Target, thymidine kinase from Bacillota (possibly one domain of the protein): MTGEITLYWGTMYSGKTSALISDLIKAGEEAICFKPMIDNRYSNDCIVSHDGIEFPATPIQKASEIFLLLDNKITTIGIDEASLFENDPTFVPTVLKLRDMGYHVILSGLDRTSEDTIFTAMSYLASMADNCVKLRTKCSDCKTNLATISFYIGSEPKTSAIKVGGVGEYIPLCRSCANKRWGK

Starting design, a 70-residue minibinder: QKRRRSPRSIRRAIARELLKFFRKNEDNYDEKIDEIFDKYRDLFLEHGITAAEFAEFKAQYRKALKIYLS

Backbone model:
């Protein structure tokens, strides 16, 4: 028996977490959700969509910890903020192993860094996914183009492309508007 | 029902406590599993799980640990 991989990806505010939560609710008691421990925006064991919908989630340091946290009722596994596992070498192997064990693995995360580069692990999983949905929202500056960049506007200098950002630290911009802000 | 008394919530408590240890320590896995499962054994049995079911849960956890360590 084999499972599936579903990937919801795009910029911040594109509806990725809402899509994940919707699928987890449909699976009910057979669903379990995880999030990276460095994502501490909501400190408790939950994930939250930008419109305030919550679902229980277990913080993990690395993806392989998921194997230690399942019970025999689980068929559906959610991973929110999945792009934050970019530097975790267990991430891709864990997702693939869970699929091969028969689970439906549903990922939600960013498709690219705020500097318009890829997340290697997310790109790999987009190719391996059975269902891959790129979600788009309008550019915050021009309001006509669809956004491609989660543009950083926070007051603190960025120290890593793998940074947890809160509401208001990023805005979705199309590439043209992002280039204007970068002075390109 | 109280959140900590279901068999599922006890299983979660065991898993979370073991994970805290494994994050800080790279050996003694089997010894720590024995310790933590013994700590929760009476609570688990009080919630209607037989000794055989408890042993099976522990065995399943050791199989999961092998996957985690590979």
């Amino acid at each position: 028996m084999t499972g599936e991989i579903t990937l919801y990806w795009g910029t911040m505010y594109s509806g990725k977490t809402s899509a994940l939560i919707s699928d987890l609710i449909k699976a009910g008691e057979e669903a379990i959700c995880f999030k990276p421990m460095i994502d501490n925006r909501y400190s408790n064991d939950c994930i939250v969509s930008h419109d305030g919908i919550e679902f229980p989630a277990t913080p993990i340091q690395k993806a392989s910890e998921i194997f230690l946290l399942l019970d025999n009722k689980i068929t559906t596994i959610g991973i929110d903020e999945a792009s934050l596992f970019e530097n975790d070498p267990t991430f891709v192997p864990t997702v693939l192993k869970l699929r091969d064990m028969g689970y439906h693995v549903i990922l939600s995360g960013l498709d690219r860094t705020s500097e318009d580069t890829i997340f290697t692990a997310m790109s790999y999983l987009a190719s391996m996914a059975d269902n891959c949905v790129k979600l788009r929202t309008k550019c915050s500056d021009c309001k006509t183009n669809l956004a491609t960049i989660s543009f950083y506007i926070g007051s603190e200098p960025k120290t890593s492309a793998i940074k947890v950002g809160g509401v208001g630290e990023y805005i979705p911009l199309c590439r043209s508007c992002a280039n204007k802000r970068w002075g390109k | 029902q109280k959140r900590r008394r279901s068999p599922r919530s006890i299983r979660r408590a065991i898993a979370r406590e073991l994970l805290k240890f494994f994050r800080k320590n790279e050996d003694n896995y089997d010894e720590k599993i024995d310790e933590i499962f013994d700590k929760y054994r009476d609570l688990f049995l009080e919630h209607g799980i037989t000794a055989a079911e408890f042993a099976e849960f522990k065995a399943q956890y050791r199989k999961a640990l092998k996957i985690y360590l590979s």

The site centred on a helical stretch of the target bearing Ser64, Glu65, Phe67, Leu68 and Leu69, with Met101 nearby and polar loop residues, including Glu29, Gln61, Asp71 and Lys73, around it. The binder faced it with its first and third helices. All structures and changes in binding described here were computed, not measured.

Design 1 introduced R8Q and Y68H into the starting binder. Arg8, in helix 1, had formed a salt bridge with target Asp71, hydrogen-bonded to the Glu29 backbone and touched Lys73. Tyr68, in helix 3, had lain against target Lys62, Ser64, Glu65 and Leu68. Predicted affinity was much lower. Gln8 made no lasting contact, while His68 hydrogen-bonded to target Ser64 but lost Lys62. Either the missing charge or the smaller ring could have been responsible.

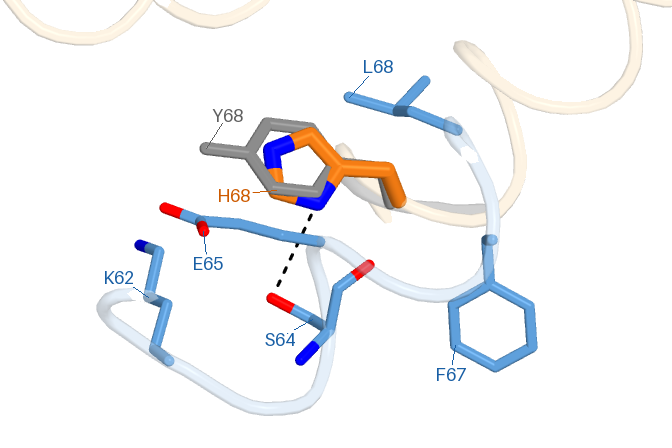
Y68H beside target Lys62, Ser64, Glu65 and Leu68, with the old side chain in gray, the new one in orange and target residues in blue. These views use one predicted model apiece and draw its polar contacts as dashes; the discussion ignores those that don't recur across predictions.

Design 2 paired Y68H with I67V, at a neighbouring isoleucine that had touched target Phe67 and Met101. These changes were expected to hurt binding greatly. His68 behaved as before, and the shorter Val67 no longer reached Met101. Both probably left hydrophobic surface less well covered.

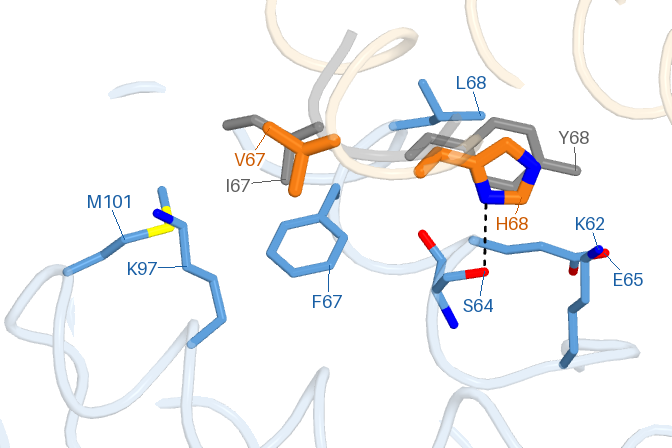
Y68H and I67V near target Ser64, Glu65, Phe67, Leu68 and Met101.

Design 3 carried Y61F and I67L in helix 3, where Tyr61 had rested on target Leu68 and Ile67 on Phe67 and Met101. Predicted affinity was higher, and this became the running best. Both residues kept their partners, and binder Ala64 now met target Leu68. Shedding a hydroxyl or moving a side-chain branch may have improved the nonpolar fit, but the two effects were not separated.

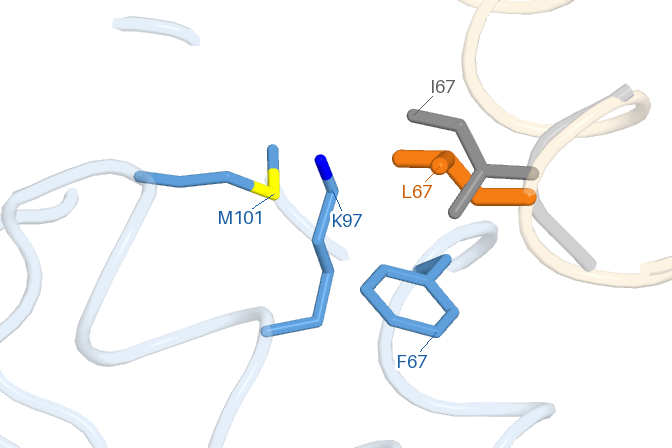
I67L beside target Phe67, Lys97 and Met101.

Design 4 combined R8K with R23L. Arg8 had still held target Glu29, Asp71 and Lys73, while Arg23, further along helix 1, had formed a salt bridge with target Glu65 and touched Met37 and Gln61. The pair was predicted to destabilize the complex severely. The binder could not be placed reliably, so new contacts were unknown. Leucine cannot form a salt bridge, and lysine offers fewer hydrogen-bonding options than arginine.

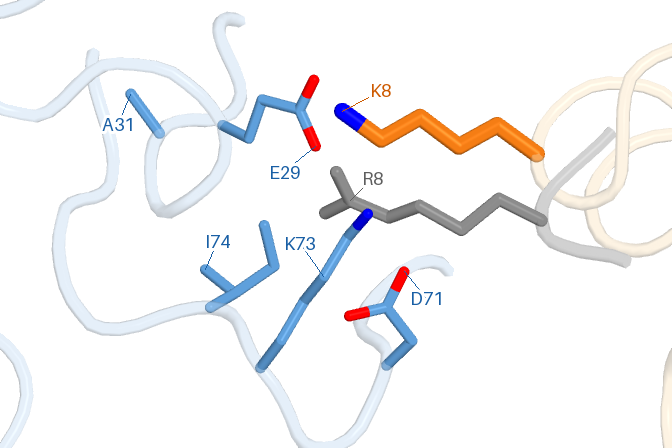
R8K near target Glu29, Asp71 and Lys73.

In design 5, A15L and R16K altered the middle of helix 1, where Ala15 had grazed target Leu68 and Leu69, and Arg16 had grazed Thr58. A large reduction in affinity was expected. Leu15 reached target Leu69, but Lys16 found no stable partner and binder Phe22 lost target Leu68. The bulkier leucine may have wedged the helix away.

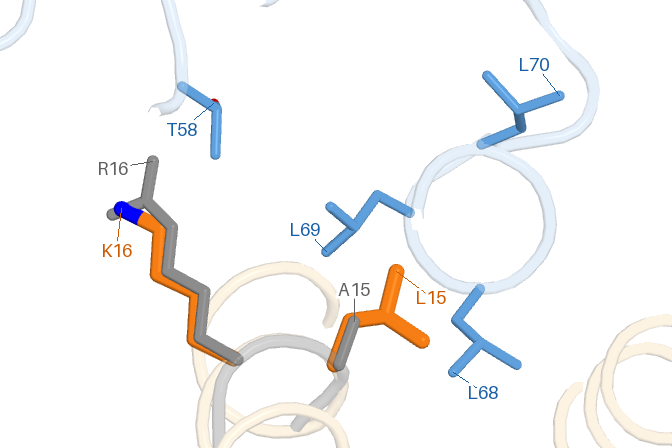
A15L and R16K near target Thr58, Leu68 and Leu69.

Design 6 made the changes R8H and F61M, replacing the arginine paired with target Asp71 and the ring lying on target Leu68. Predicted affinity fell far below that of the running best. His8 held no persistent contact, and Met61 only brushed Leu68. Histidine probably lacked the necessary reach and charge, and methionine the broad face of a ring.

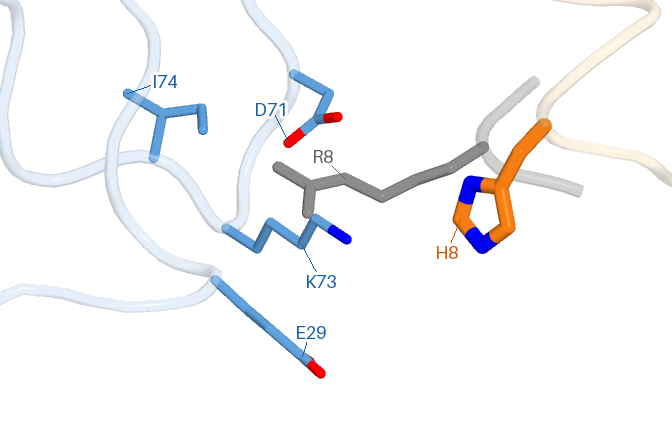
R8H near target Glu29, Asp71 and Lys73.

Design 7 introduced L19I and N28G. Leu19, in helix 1, had touched target Glu65 and Leu69, whereas Asn28 lay in a loop away from the interface. The changes were predicted to stabilize the complex, and both were carried forward in the new running best. Ile19 added target Leu68 to its partners, suggesting a closer fit to the leucine pair. Gly28 remained out of contact, although it may have eased the turn between helices.

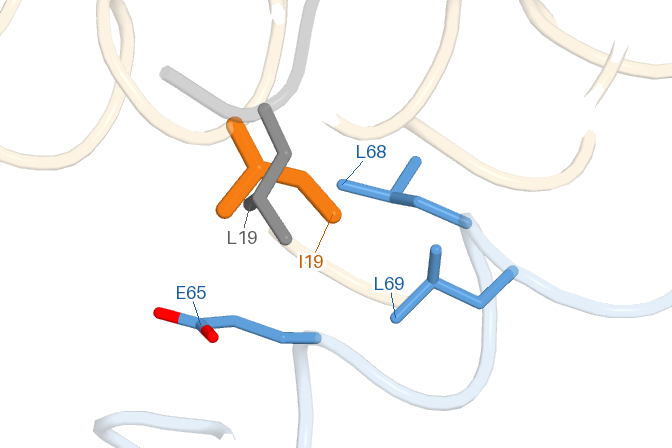
L19I beside target Glu65, Leu68 and Leu69.

Design 8 changed two binder lysines, through K20D in helix 1 and K58H in helix 3; neither had consistently touched the target. The result was expected to reduce affinity sharply. The new residues also stayed clear, while binder Arg23 gained a hydrogen bond to target Gln61 and binder Leu67 reached Lys97. The contacts did not explain the loss, though removing positive charge opposite a partly acidic site might have mattered.

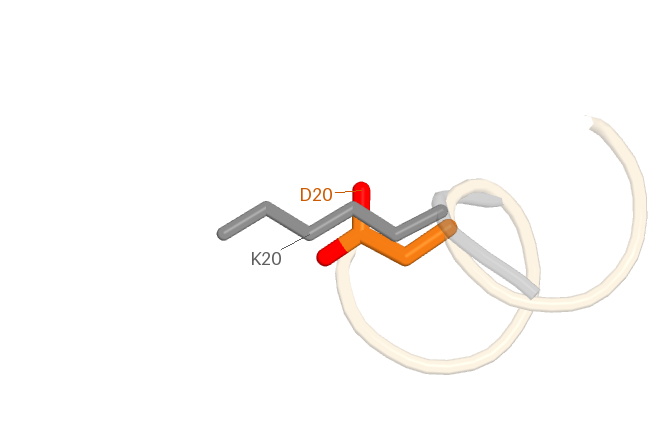
K20D, with no target residue close enough to be drawn.

Design 9 tested I33V in helix 2 and F57Y in helix 3, both outside the interface. Predicted affinity was essentially unchanged, and the running best stood. Neither replacement reached the target, and the hydrogen bond from binder Arg23 to target Gln61 reappeared without evident benefit.

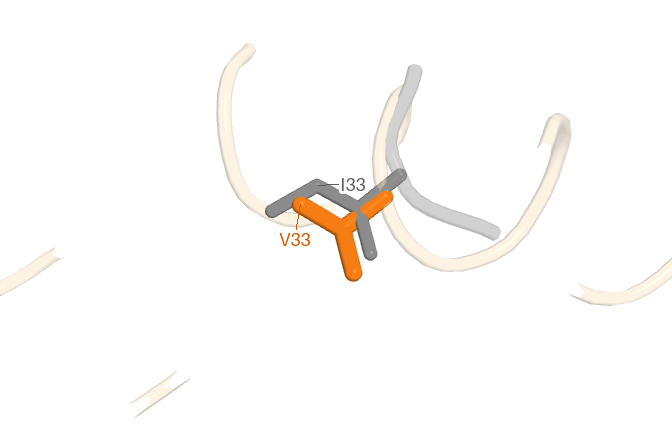
I33V, with no target residue within drawing range.

Design 10 joined A15F to R23L, replacing the alanine at the edge of target Leu68 and Leu69 and the arginine paired with Glu65. This was expected to hurt binding badly. No trustworthy binding arrangement emerged. Crowding at position 15 and loss of the salt bridge were both plausible causes.

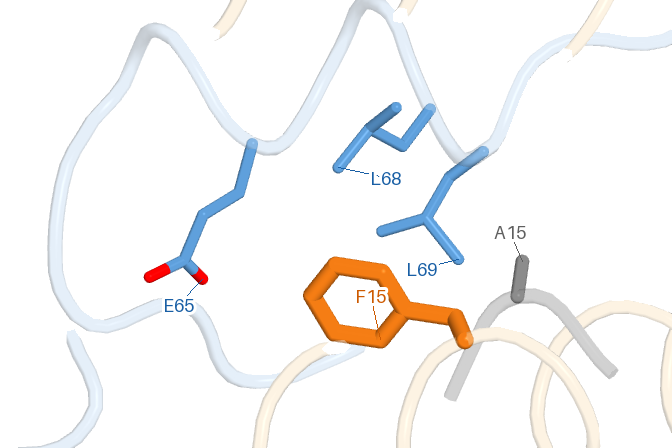
A15F near target Glu65, Leu68 and Leu69.

Design 11 combined H47N, in helix 2, with F57Y; neither original residue had engaged the target. Binding was predicted to stay about the same, and the changes were not kept. Both positions remained off the interface. New links from binder Arg11 to target Asp71 and from Arg23 to Gln61 apparently added little.

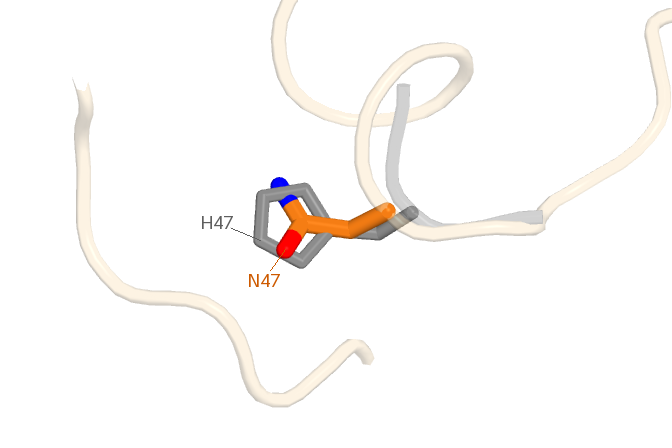
H47N, with no target residue near enough to show.

Design 12 carried K2Y, near the N-terminus, and I10L, in helix 1, at positions lacking regular target contact. Predicted affinity hardly moved, so the running best remained. The replacements made no lasting contact either, which probably explained the tolerance.

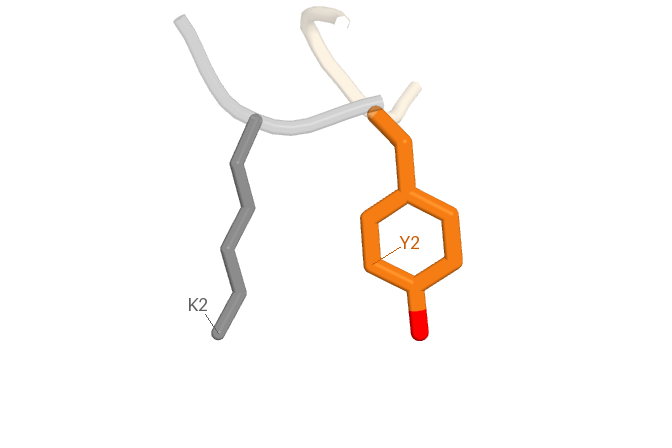
K2Y, with the old binder laid onto the new pose and no target residue close enough to be drawn.

Design 13 repeated I10L alongside R16L. Ile10 had been out of contact, and Arg16 had only skimmed target Asp45, Thr58 and Leu69. The pair was expected neither to help nor to hurt, and was not retained. Leu16 settled against target Leu69, and binder Arg12 hydrogen-bonded to Thr58. Position 16 therefore seemed not to require a charge.

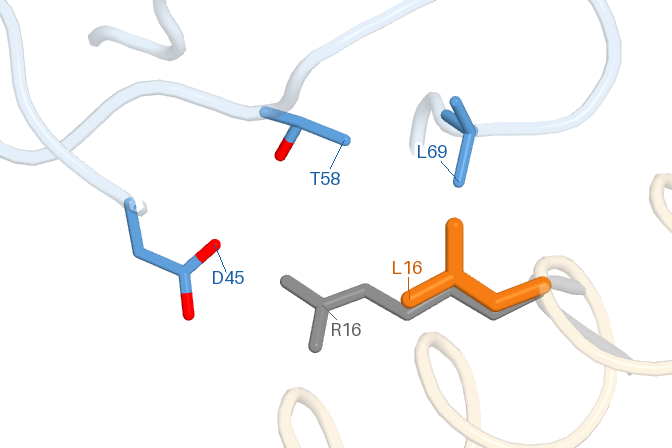
R16L near target Asp45, Thr58 and Leu69.

Design 14 introduced A15W and Y68E, at the alanine bordering the target's leucine pair and the tyrosine spanning target Lys62, Ser64, Glu65 and Leu68. Strong destabilization of the complex was predicted. The binder's position was too uncertain to assign contacts. Tryptophan may have been too large, and glutamate would have replaced an aromatic ring with a negative charge beside target Glu65.

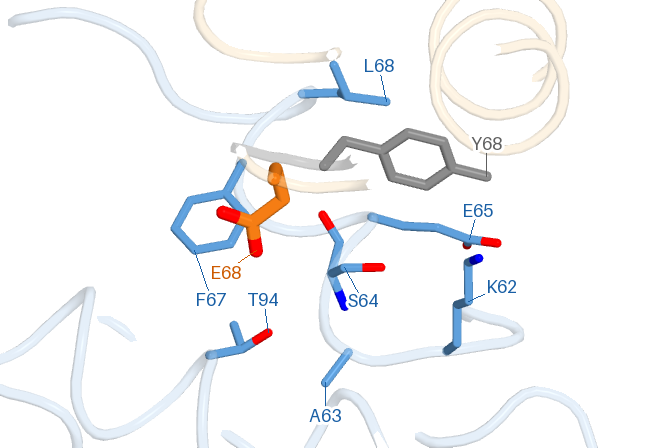
Y68E near target Lys62, Ser64, Glu65 and Leu68, with the variant laid onto the earlier design's pose.

Design 15 paired R23H with L65F. Arg23 had engaged target Met37, Gln61 and Glu65, while binder Leu65, in helix 3, had only lightly touched target Leu68. Predicted affinity was far lower. The binder shifted: His23 lost its partners, and Phe65 met target Leu68. Binder Arg8 reached target Ala31 and Ile32, but Ile19 lost Leu69 and Phe22 lost Leu68. The missing salt bridge or the added bulk may have unseated helix 1.

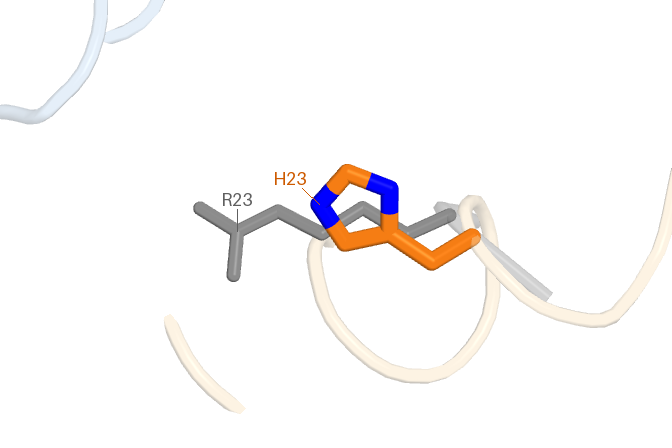
R23H, with the old binder laid onto the new pose and no target residue within drawing range.

Design 16 combined R8N with the reversion I19L. Arg8 had formed salt bridges with target Glu29 and Asp71, and Ile19 had touched Glu65, Leu68 and Leu69. The changes were expected to reduce affinity. Asn8 merely grazed target Asp71 and Lys73, and Leu19 lost Leu68, so weaker charge pairing and looser packing may both have contributed.

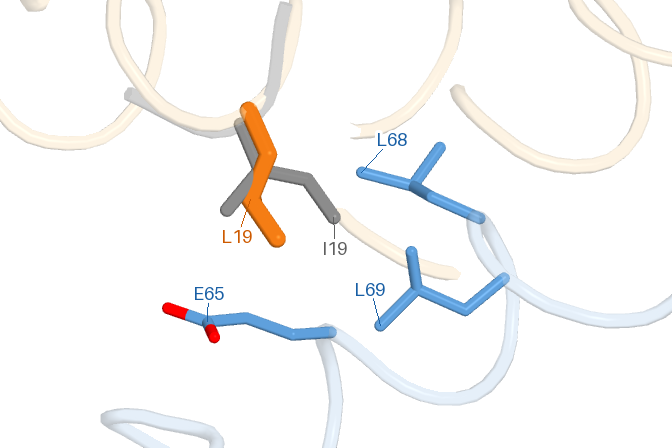
I19L beside target Glu65, Leu68 and Leu69.

The best overall was design 7, which carried L19I, N28G, Y61F and I67L. It had a confidently modelled interface and much higher predicted affinity than the starting binder.

Its sequence: QKRRRSPRSIRRAIARELIKFFRKNEDGYDEKIDEIFDKYRDLFLEHGITAAEFAEFKAQFRKALKLYLS

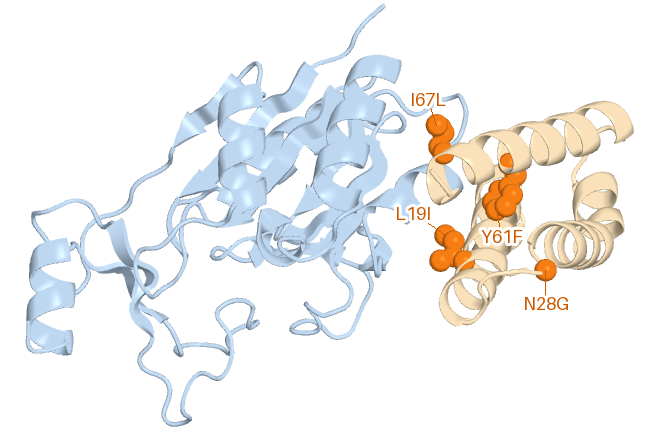
The whole final complex, with the target in pale blue, the binder in pale orange and side chains that differ from the start as orange spheres.

Because changes came in pairs, individual preferences remained inferences. The predictions favored a close-fitting hydrophobic centre around target Leu68 and Leu69, built from binder Ile19, Phe22, Phe61 and Ala64. They also favored leucine at binder position 67, covering target Phe67 and Met101, and tyrosine at 68, lying across target Lys62, Ser64, Glu65 and Leu68. On the flanks, they favored long, positively charged side chains: binder Arg8 for target Glu29 and Asp71, and Arg23 for Glu65.

Predicted affinity fell in every design that replaced either of these arginines or Tyr68, or enlarged binder Ala15 or Leu65, and also when binder Lys20 and Lys58 were replaced together. Binder positions 2, 10, 16, 33, 47 and 57 tolerated substitution without predicted gain.